The target is a phage tail collar domain-containing protein from Enterobacterales.

Target sequence: MSMPIFEVIPVGIPLPWPIDIPPNGWVKCNGAIFDKSLYPKLAEAYPDGKLPDLRGEFIRGWDDARGIDRGRQLLSIQVDAFKRHNHSIYTTNSDKTSLEDTDPMRGGMTGGPNYRGSLGENKSIGMNGENETRPRNVAFNYIVRII

Starting binder sequence: SEAAEQLRYRQVISQIRMDFAGDADRLPRPGETPEEAAAARAKAKKFMKDMGAILKKFKGKADKIAELSPEAVDALYDLVKKKYPEEFRRVTGQ

Predicted complex (target, then binder):
């Protein structure tokens, strides 16, 4: 008499999968187009007929008018960025030189008397970091059920 | 029924296409040689070309497989079954 109740994962939810090949009935979120008529439930989630391309992406909670990520649209792409900041630079003459994001450097960064050799290069502050800003992570496929 | 069979064929074709969509430009995976990655990219590109030729012959679109004639669907199903048997077996469970 008692029937088991299955909680079926809805079509269109991206889930992490640790193996290269998805299970039958699932596909990778790799930007593929699909026929909305063949997969009407998937089309409810992705009405453009195209899967999101989640390769190399982090999923972020949608702002939904909270004000953390203003104007953000669902499924839109956002590249990495640093939080806004500046750095103070002091010269040997100790003029009140500061770098502000709204107050570009004013005057004090010509170097001292001995800085007259080879110019035209960004040698005062070197490059740091890798190709992108990212947290520590573990990589999974993102897969979706299509039927 | 014949209609149910045609729906299954369209779904098999579509899923194989979606599986190949990510391989055309992928980089080598860990433990994979550059030659193996190049072969996978070439296979994905060949599939898209083979499918595209049939779609062109029948004036079809890859995102409108449901609208293809039964003859176009049969041609595509034969393509995947005969020329892409590994992918066919994976999707159909055969």
């Amino acid at each position: 008499m008692s029937m088991p109740i299955f909680e079926v994962i809805p079509v269109g939810i991206p889930l992490p999968w640790p193996i290269d090949i998805p299970p039958n009935g699932w596909v990778k979120c790799n930007g593929a187009i699909f026929d909305k008529s063949l997969y009407p439930k998937l089309a409810e989630a992705y009405p453009d007929g195209k899967l999101p391309d989640l390769r190399g992406e982090f999923i972020r909670g949608w702002d939904d008018a909270r004000g953390i990520d203003r104007g953000r649209q669902l499924l839109s792409i956002q590249v990495d960025a640093f939080k806004r900041h500046n750095h103070s630079i002091y010269t040997t003459n100790s003029d009140k030189t500061s770098l502000e994001d709204t107050d570009p450097m004013r005057g004090g960064m010509t170097g001292g008397p001995n800085y007259r050799g080879s110019l035209g290069e960004n040698k005062s502050i070197g490059m740091n970091g890798e190709n992108e800003t990212r947290p520590r992570n573990v990589a999974f496929n993102y897969i979706v059920r299509i039927i | 029924s014949e209609a149910a069979e045609q729906l299954r064929y369209r779904q098999v074709i579509s899923q194989i296409r979606m599986d190949f969509a990510g391989d055309a430009d992928r980089l080598p995976r860990p433990g994979e040689t550059p030659e193996e990655a190049a072969a996978a990219r070439a296979k994905a590109k060949k599939f898209m070309k083979d499918m595209g030729a049939i779609l062109k012959k029948f004036k079809g679109k890859a995102d409108k497989i449901a609208e293809l004639s039964p003859e176009a669907v049969d041609a595509l199903y034969d393509l995947v079954k005969k020329k892409y048997p590994e992918e066919f077996r994976r999707v159909t469970g055969q």

All structures and binding effects described here are computed predictions, not experimental measurements.

## Variant 1: K64N

In the starting minibinder, the initial parent sequence, loop residue Lys64 grazes target Asp35. Changing it to asparagine is predicted to be damaging. No reliable binding pose emerges, but the lysine may supply a useful attraction to the aspartate.

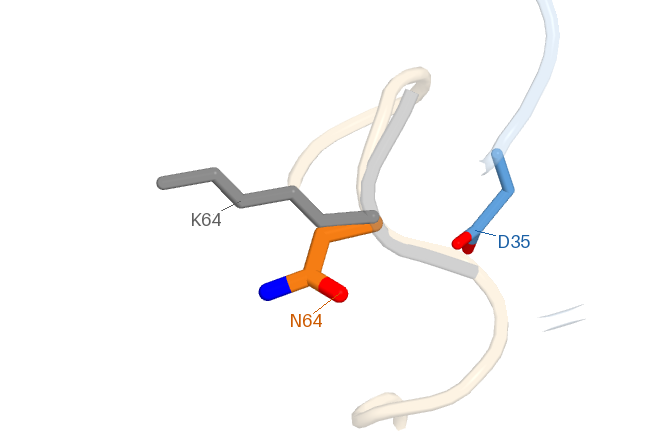
K64N beside target Asp35, with the old side chain gray, the new one orange and the target blue. Only one of the repeated predictions is pictured each time, with dashes for its possible hydrogen bonds; some don't hold up in repeat predictions, and the text doesn't count them.

## Variant 2: S14Y, D19S, A21Y

These changes lie in binder helix 1. Ser14 brushes target Leu38 and Tyr39, Asp19 skims target Val27 and Asn30, and Ala21 rests against target Ala32. The modelled interface deteriorates sharply, leaving no dependable pose. The tyrosines may be too bulky, although no change is tested separately.

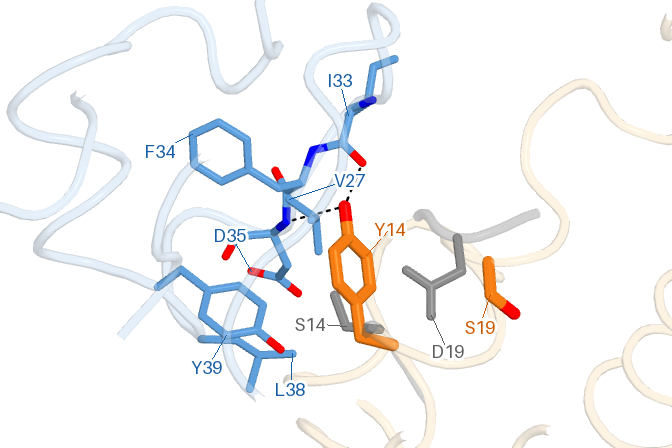
S14Y and D19S with target residues including Val27, Leu38 and Tyr39.

## Variant 3: K43A, M48L, K64N

The Lys64 change near target Asp35 returns, joined by changes at helix 2 residues Lys43 and Met48, which lack steady target contacts. The variant is inferior by the score, and its placement is uncertain. K64N alone could account for this.

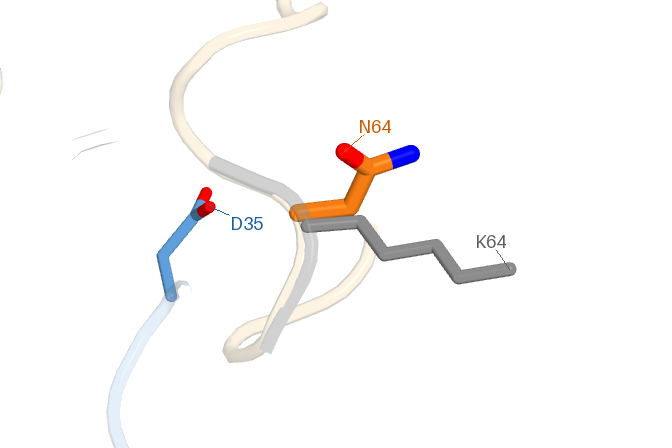
K64N next to target Asp35.

## Variant 4: A3E, Q11L, A37L

Gln11, in helix 1, lies against target Tyr39 and hydrogen-bonds to it through the binder backbone. Binder Ala3 and Ala37 make no lasting contact. The combination is predicted to be tolerated, but brings no clear gain and is not kept. Leu11 meets target Leu38, Tyr39 and Ile147, so broader hydrophobic contact may offset the lost hydrogen bond.

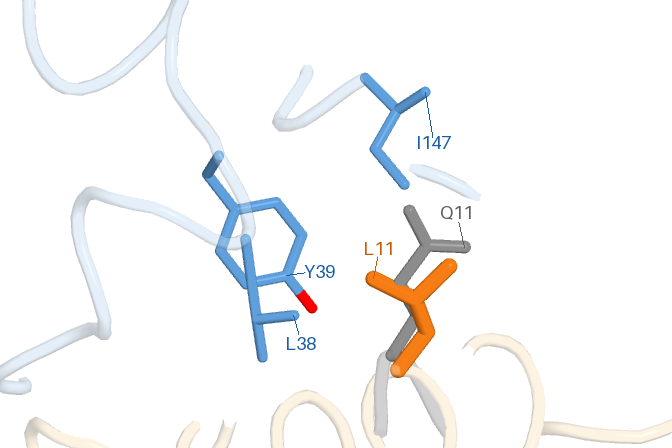
Q11L among target Leu38, Tyr39 and Ile147.

## Variant 5: M18Q, D25E

Met18, in helix 1, nestles among target Ala32, Phe34 and Tyr39, its backbone hydrogen-bonded to target Asn30. Binder loop residue Asp25 forms a salt bridge with target Arg55. Changing both is predicted to diminish binding greatly, and no convincing pose remains. Polar glutamine probably suits the hydrophobic patch poorly, though the longer glutamate could also disturb the bridge.

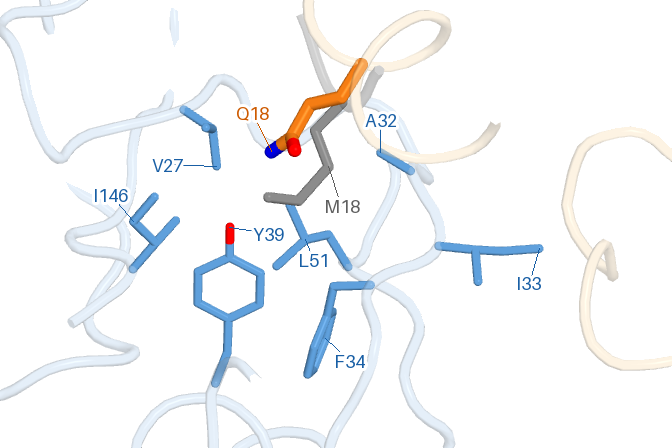
M18Q with target residues including Ala32, Phe34 and Tyr39.

## Variant 6: Q15L

Gln15, in helix 1, leans on target Val27. With leucine here, the modelled interface deteriorates. Leu15 contacts target Ile146 instead, and binder Met18 loses its packing against target Tyr39, suggesting that the branched side chain unsettles the helix's fit.

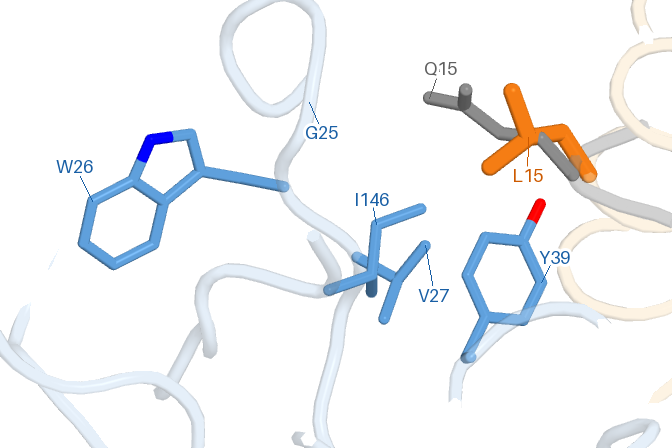
Q15L near target Val27, Tyr39 and Ile146.

## Variant 7: D63R

Binder loop residue Asp63 lightly contacts target Ile33, Phe34 and Asp35. Arginine is predicted to be severely damaging and yields no trustworthy pose. Charge alone would favor it near target Asp35, so its size may be the difficulty.

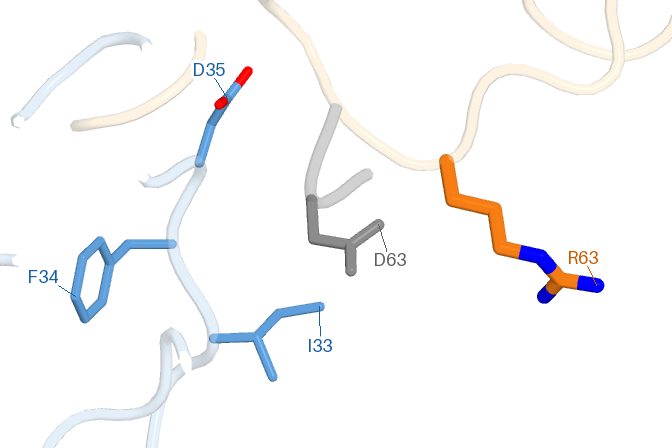
D63R overlaid on the parent sequence's pose, beside target Ile33, Phe34 and Asp35.

## Variant 8: S14K, M18Y, A62V

Binder Ser14 borders target Leu38 and Tyr39, binder Met18 occupies the neighboring hydrophobic patch, and binder loop residue Ala62 has no steady partner. This variant is far inferior by the score and cannot be placed reliably. Larger side chains at positions 14 and 18 may crowd the interface, but their effects cannot be separated.

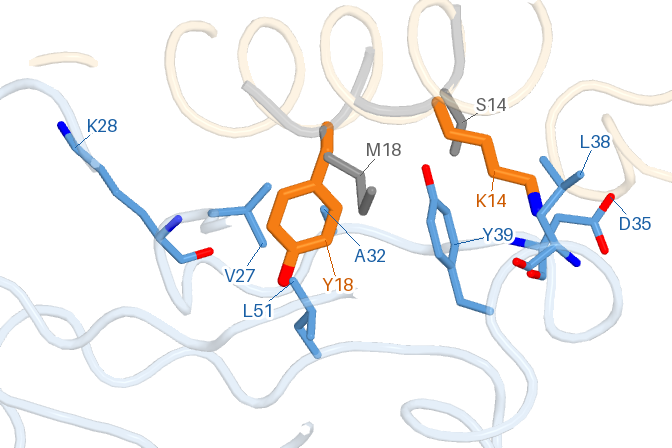
M18Y and S14K overlaid on the parent sequence's pose, near target Ala32, Leu38 and Tyr39.

## Variant 9: R17K

Arg17, in helix 1, lies along target Ile33 and hydrogen-bonds to its backbone. Lysine is predicted to diminish binding. It preserves the charge and hydrogen bond but loses the packing, which suggests that arginine's broad, flat end provides useful contact.

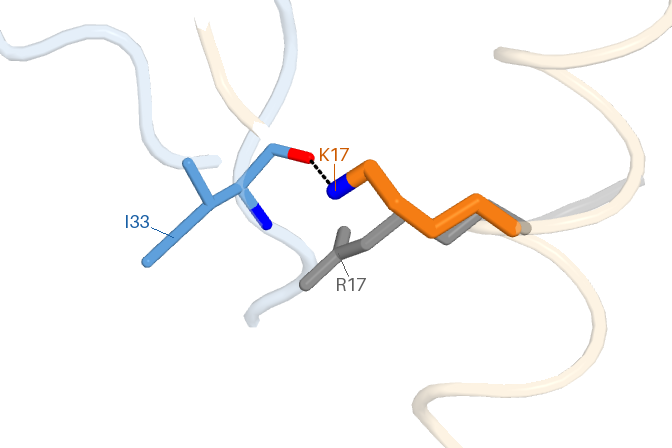
R17K beside target Ile33.

## Variant 10: Q11Y

Binder Gln11, with its packing and backbone hydrogen bond to target Tyr39, becomes tyrosine. The modelled interface improves, and this variant becomes the parent sequence. Tyr11 spans target Leu38, Tyr39 and Ile147, although that hydrogen bond disappears and binder Ile65 loses its packing against target Leu38. Leucine reaches the same residues in variant 4 without a net gain, so the larger aromatic ring may cover them better.

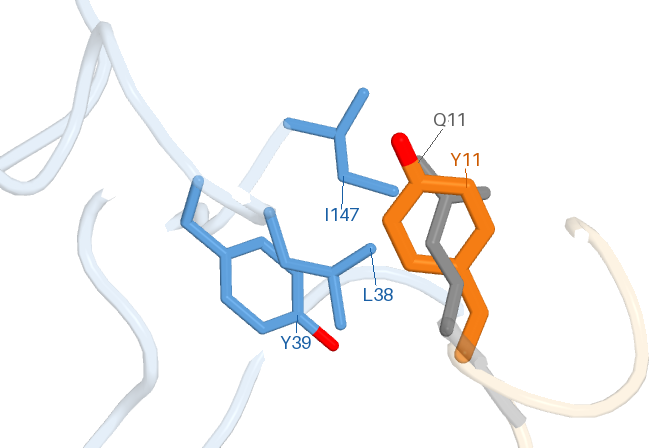
Q11Y among target Leu38, Tyr39 and Ile147.

## Variant 11: I65V

Binder loop residue Ile65 hydrogen-bonds through its backbone to target Asp35. Shortening it to valine is predicted to be damaging. Yet Val65 keeps the bond and meets target Leu38, while binder Met18 gains contact with target Phe34. The contacts do not explain this result.

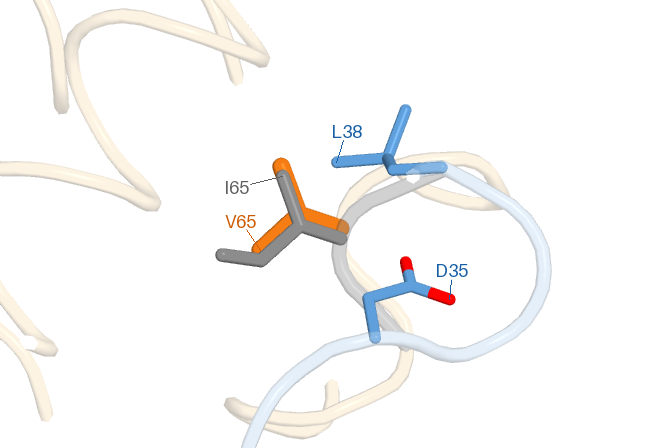
I65V with target Asp35 and Leu38.

## Variant 12: Y11H, R17Y, D63E

Binder Tyr11 covers target Leu38, Tyr39 and Ile147, binder Arg17 bonds to the backbone of target Ile33, and binder Asp63 skirts target Ile33 through Lys36. The variant is inferior by the score. His11 retains the packing and adds a hydrogen bond to target Tyr39, while Glu63 stays peripheral. Tyr17 loses arginine's bond, a plausible cause, though binder Gln15 also slips from target Val27.

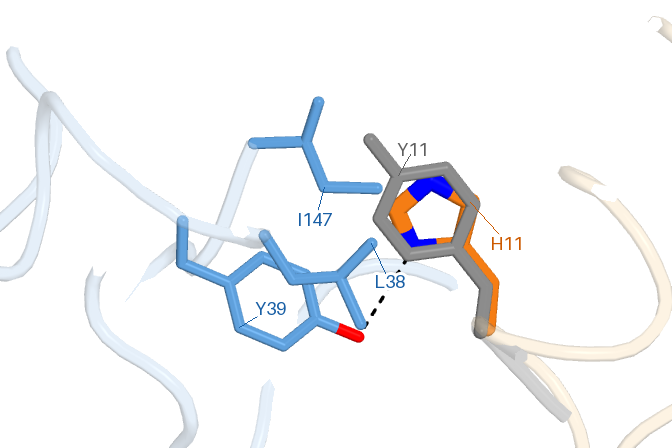
Y11H with target Leu38, Tyr39 and Ile147.

## Variant 13: R10M, D19E, D63N

In helix 1, Arg10 rests on target Leu38 and Asp19 grazes target Val27 and Asn30. Binder Asp63 lies at the edge of target Ile33 through Lys36. Together the changes are predicted to boost binding, and all enter the parent sequence.

Met10 keeps the Leu38 contact, while Glu19 and Asn63 touch the target only lightly. Binder Ile65 regains target Leu38, and binder Gln15 loses target Val27. Methionine may better match the hydrophobic leucine, and asparagine may relieve repulsion from target Asp35, but neither effect is isolated.

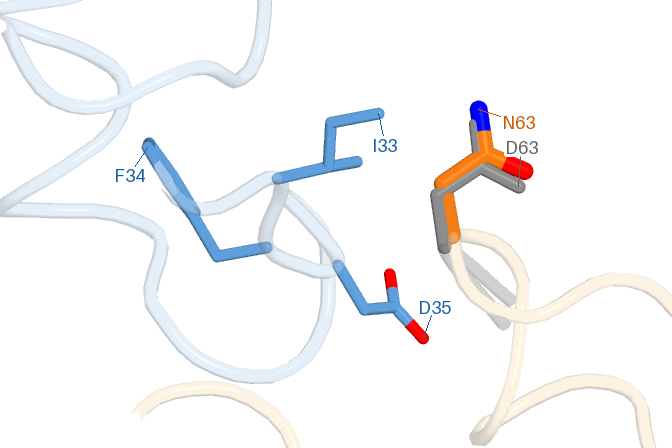
D63N beside target Ile33, Phe34 and Asp35.

## Variant 14: L7Y, S14D

In helix 1, Leu7 brushes target Leu38, and Ser14 now sits against target Tyr39. The modelled interface deteriorates markedly. Both new residues contact target Leu38, and Asp14 also touches and hydrogen-bonds to target Tyr39. Partly burying a charge may cost more than these contacts return, though Tyr7 could contribute.

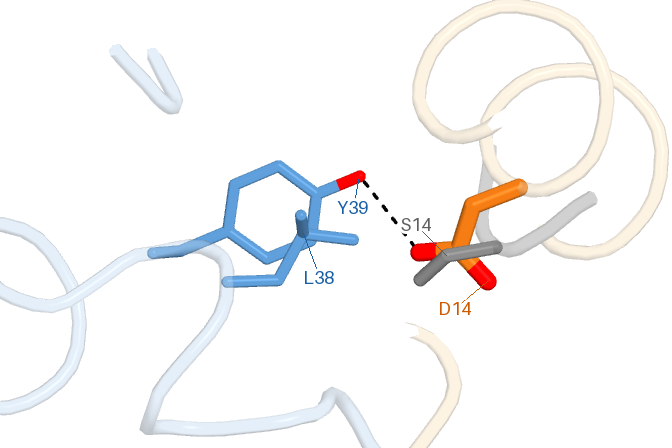
S14D with target Leu38 and Tyr39.

## Variant 15: R29L, K64A, R90V

Binder loop residue Arg29 forms a salt bridge with target Asp20, close to the like charge of target Lys28. Binder Lys64 skims target Asp35, and Arg90 in helix 4 skims target Ile21 and Asn24. Replacing all three is predicted to be highly damaging, with no reliable pose. Lost attraction to the target's aspartates is a likely reason.

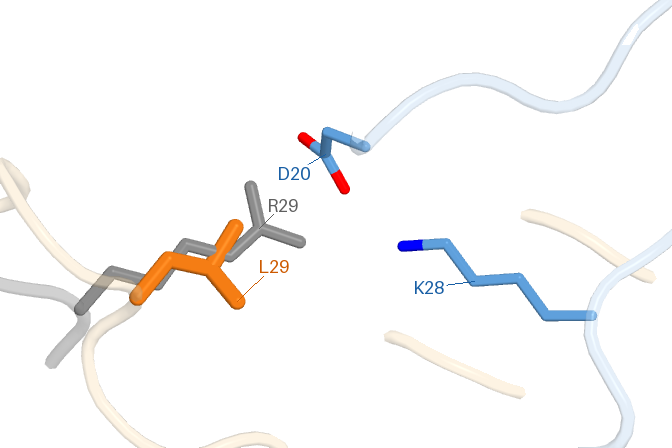
R29L overlaid on the parent sequence's pose, near target Asp20 and Lys28.

## Variant 16: Y11H, G22Q, N63L

Besides its packing, binder Tyr11 now hydrogen-bonds to the backbone of target Leu38. The backbone of Gly22, in helix 1, bonds to target Arg55, and binder Asn63 borders target Ile33 through Lys36. The changes are predicted to diminish binding substantially.

Both bonds vanish. His11 bonds to target Tyr39 instead, Gln22 meets target Asn30 and Ala32, and Leu63 meets target Ile33 and Phe34. Binder Met18 and Ala21 lose contacts, suggesting that a side chain at position 22 may displace the helix.

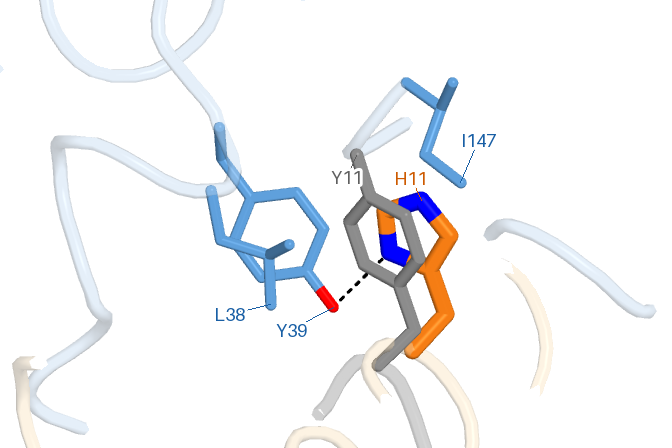
Y11H beside target Leu38, Tyr39 and Ile147.

## Variant 17: A24L, A66S

Ala24, in helix 1, has no steady target contact. Binder loop residue Ala66 touches target Leu38 and bonds through its backbone to target Asp35. The pair is predicted to be advantageous and is carried forward. Ser66 keeps the backbone bond and adds a side-chain hydrogen bond to Asp35. This may outweigh the contacts with target Leu38 that are lost: packing from binder positions 65 and 66, and the Tyr11 hydrogen bond. Leu24 still lacks a partner but could help indirectly.

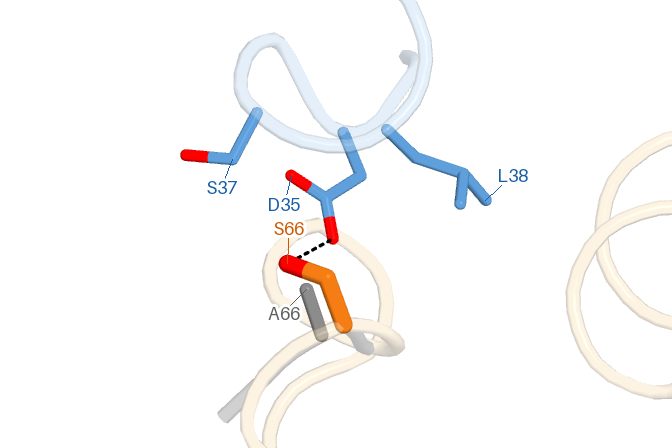
A66S with target Asp35, Ser37 and Leu38.

## What the target wants from a binder

Variant 17 is the best design overall and is far superior to the start by the score. It carries R10M, Q11Y, D19E, A24L, D63N and A66S, and its interface is predicted with confidence.

Final sequence: SEAAEQLRYMYVISQIRMEFAGDLDRLPRPGETPEEAAAARAKAKKFMKDMGAILKKFKGKANKISELSPEAVDALYDLVKKKYPEEFRRVTGQ

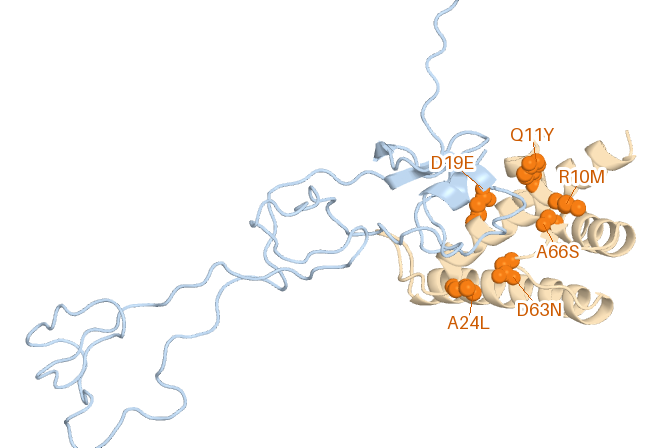
The final complex, with the target pale blue, the binder pale orange and side chains that differ from the start as orange spheres.

The predictions favor a binder helix that presents a hydrophobic face to target Ala32, Leu38, Tyr39 and Ile147. That face has tyrosine at position 11, the only individually isolated gain, methionines at 10 and 18, and small, uncharged residues at 14, 21 and 22. Alongside it, binder Gln15 and Arg17 contact target Val27 and Ile33.

Polar contacts surround this core in the models. Binder Asp25 and Arg29 pair with target Arg55 and Asp20, while a binder loop bearing Asn63, Lys64, Ile65 and Ser66 engages target Asp35.

The predictions disfavor leucine at binder position 15, lysine at 17, arginine at 63, asparagine at 64 and valine at 65. Less certainly, because these changes come in combinations, they argue against replacing Met18, enlarging or charging the small helix residues, and removing the positive charges near the target's aspartates.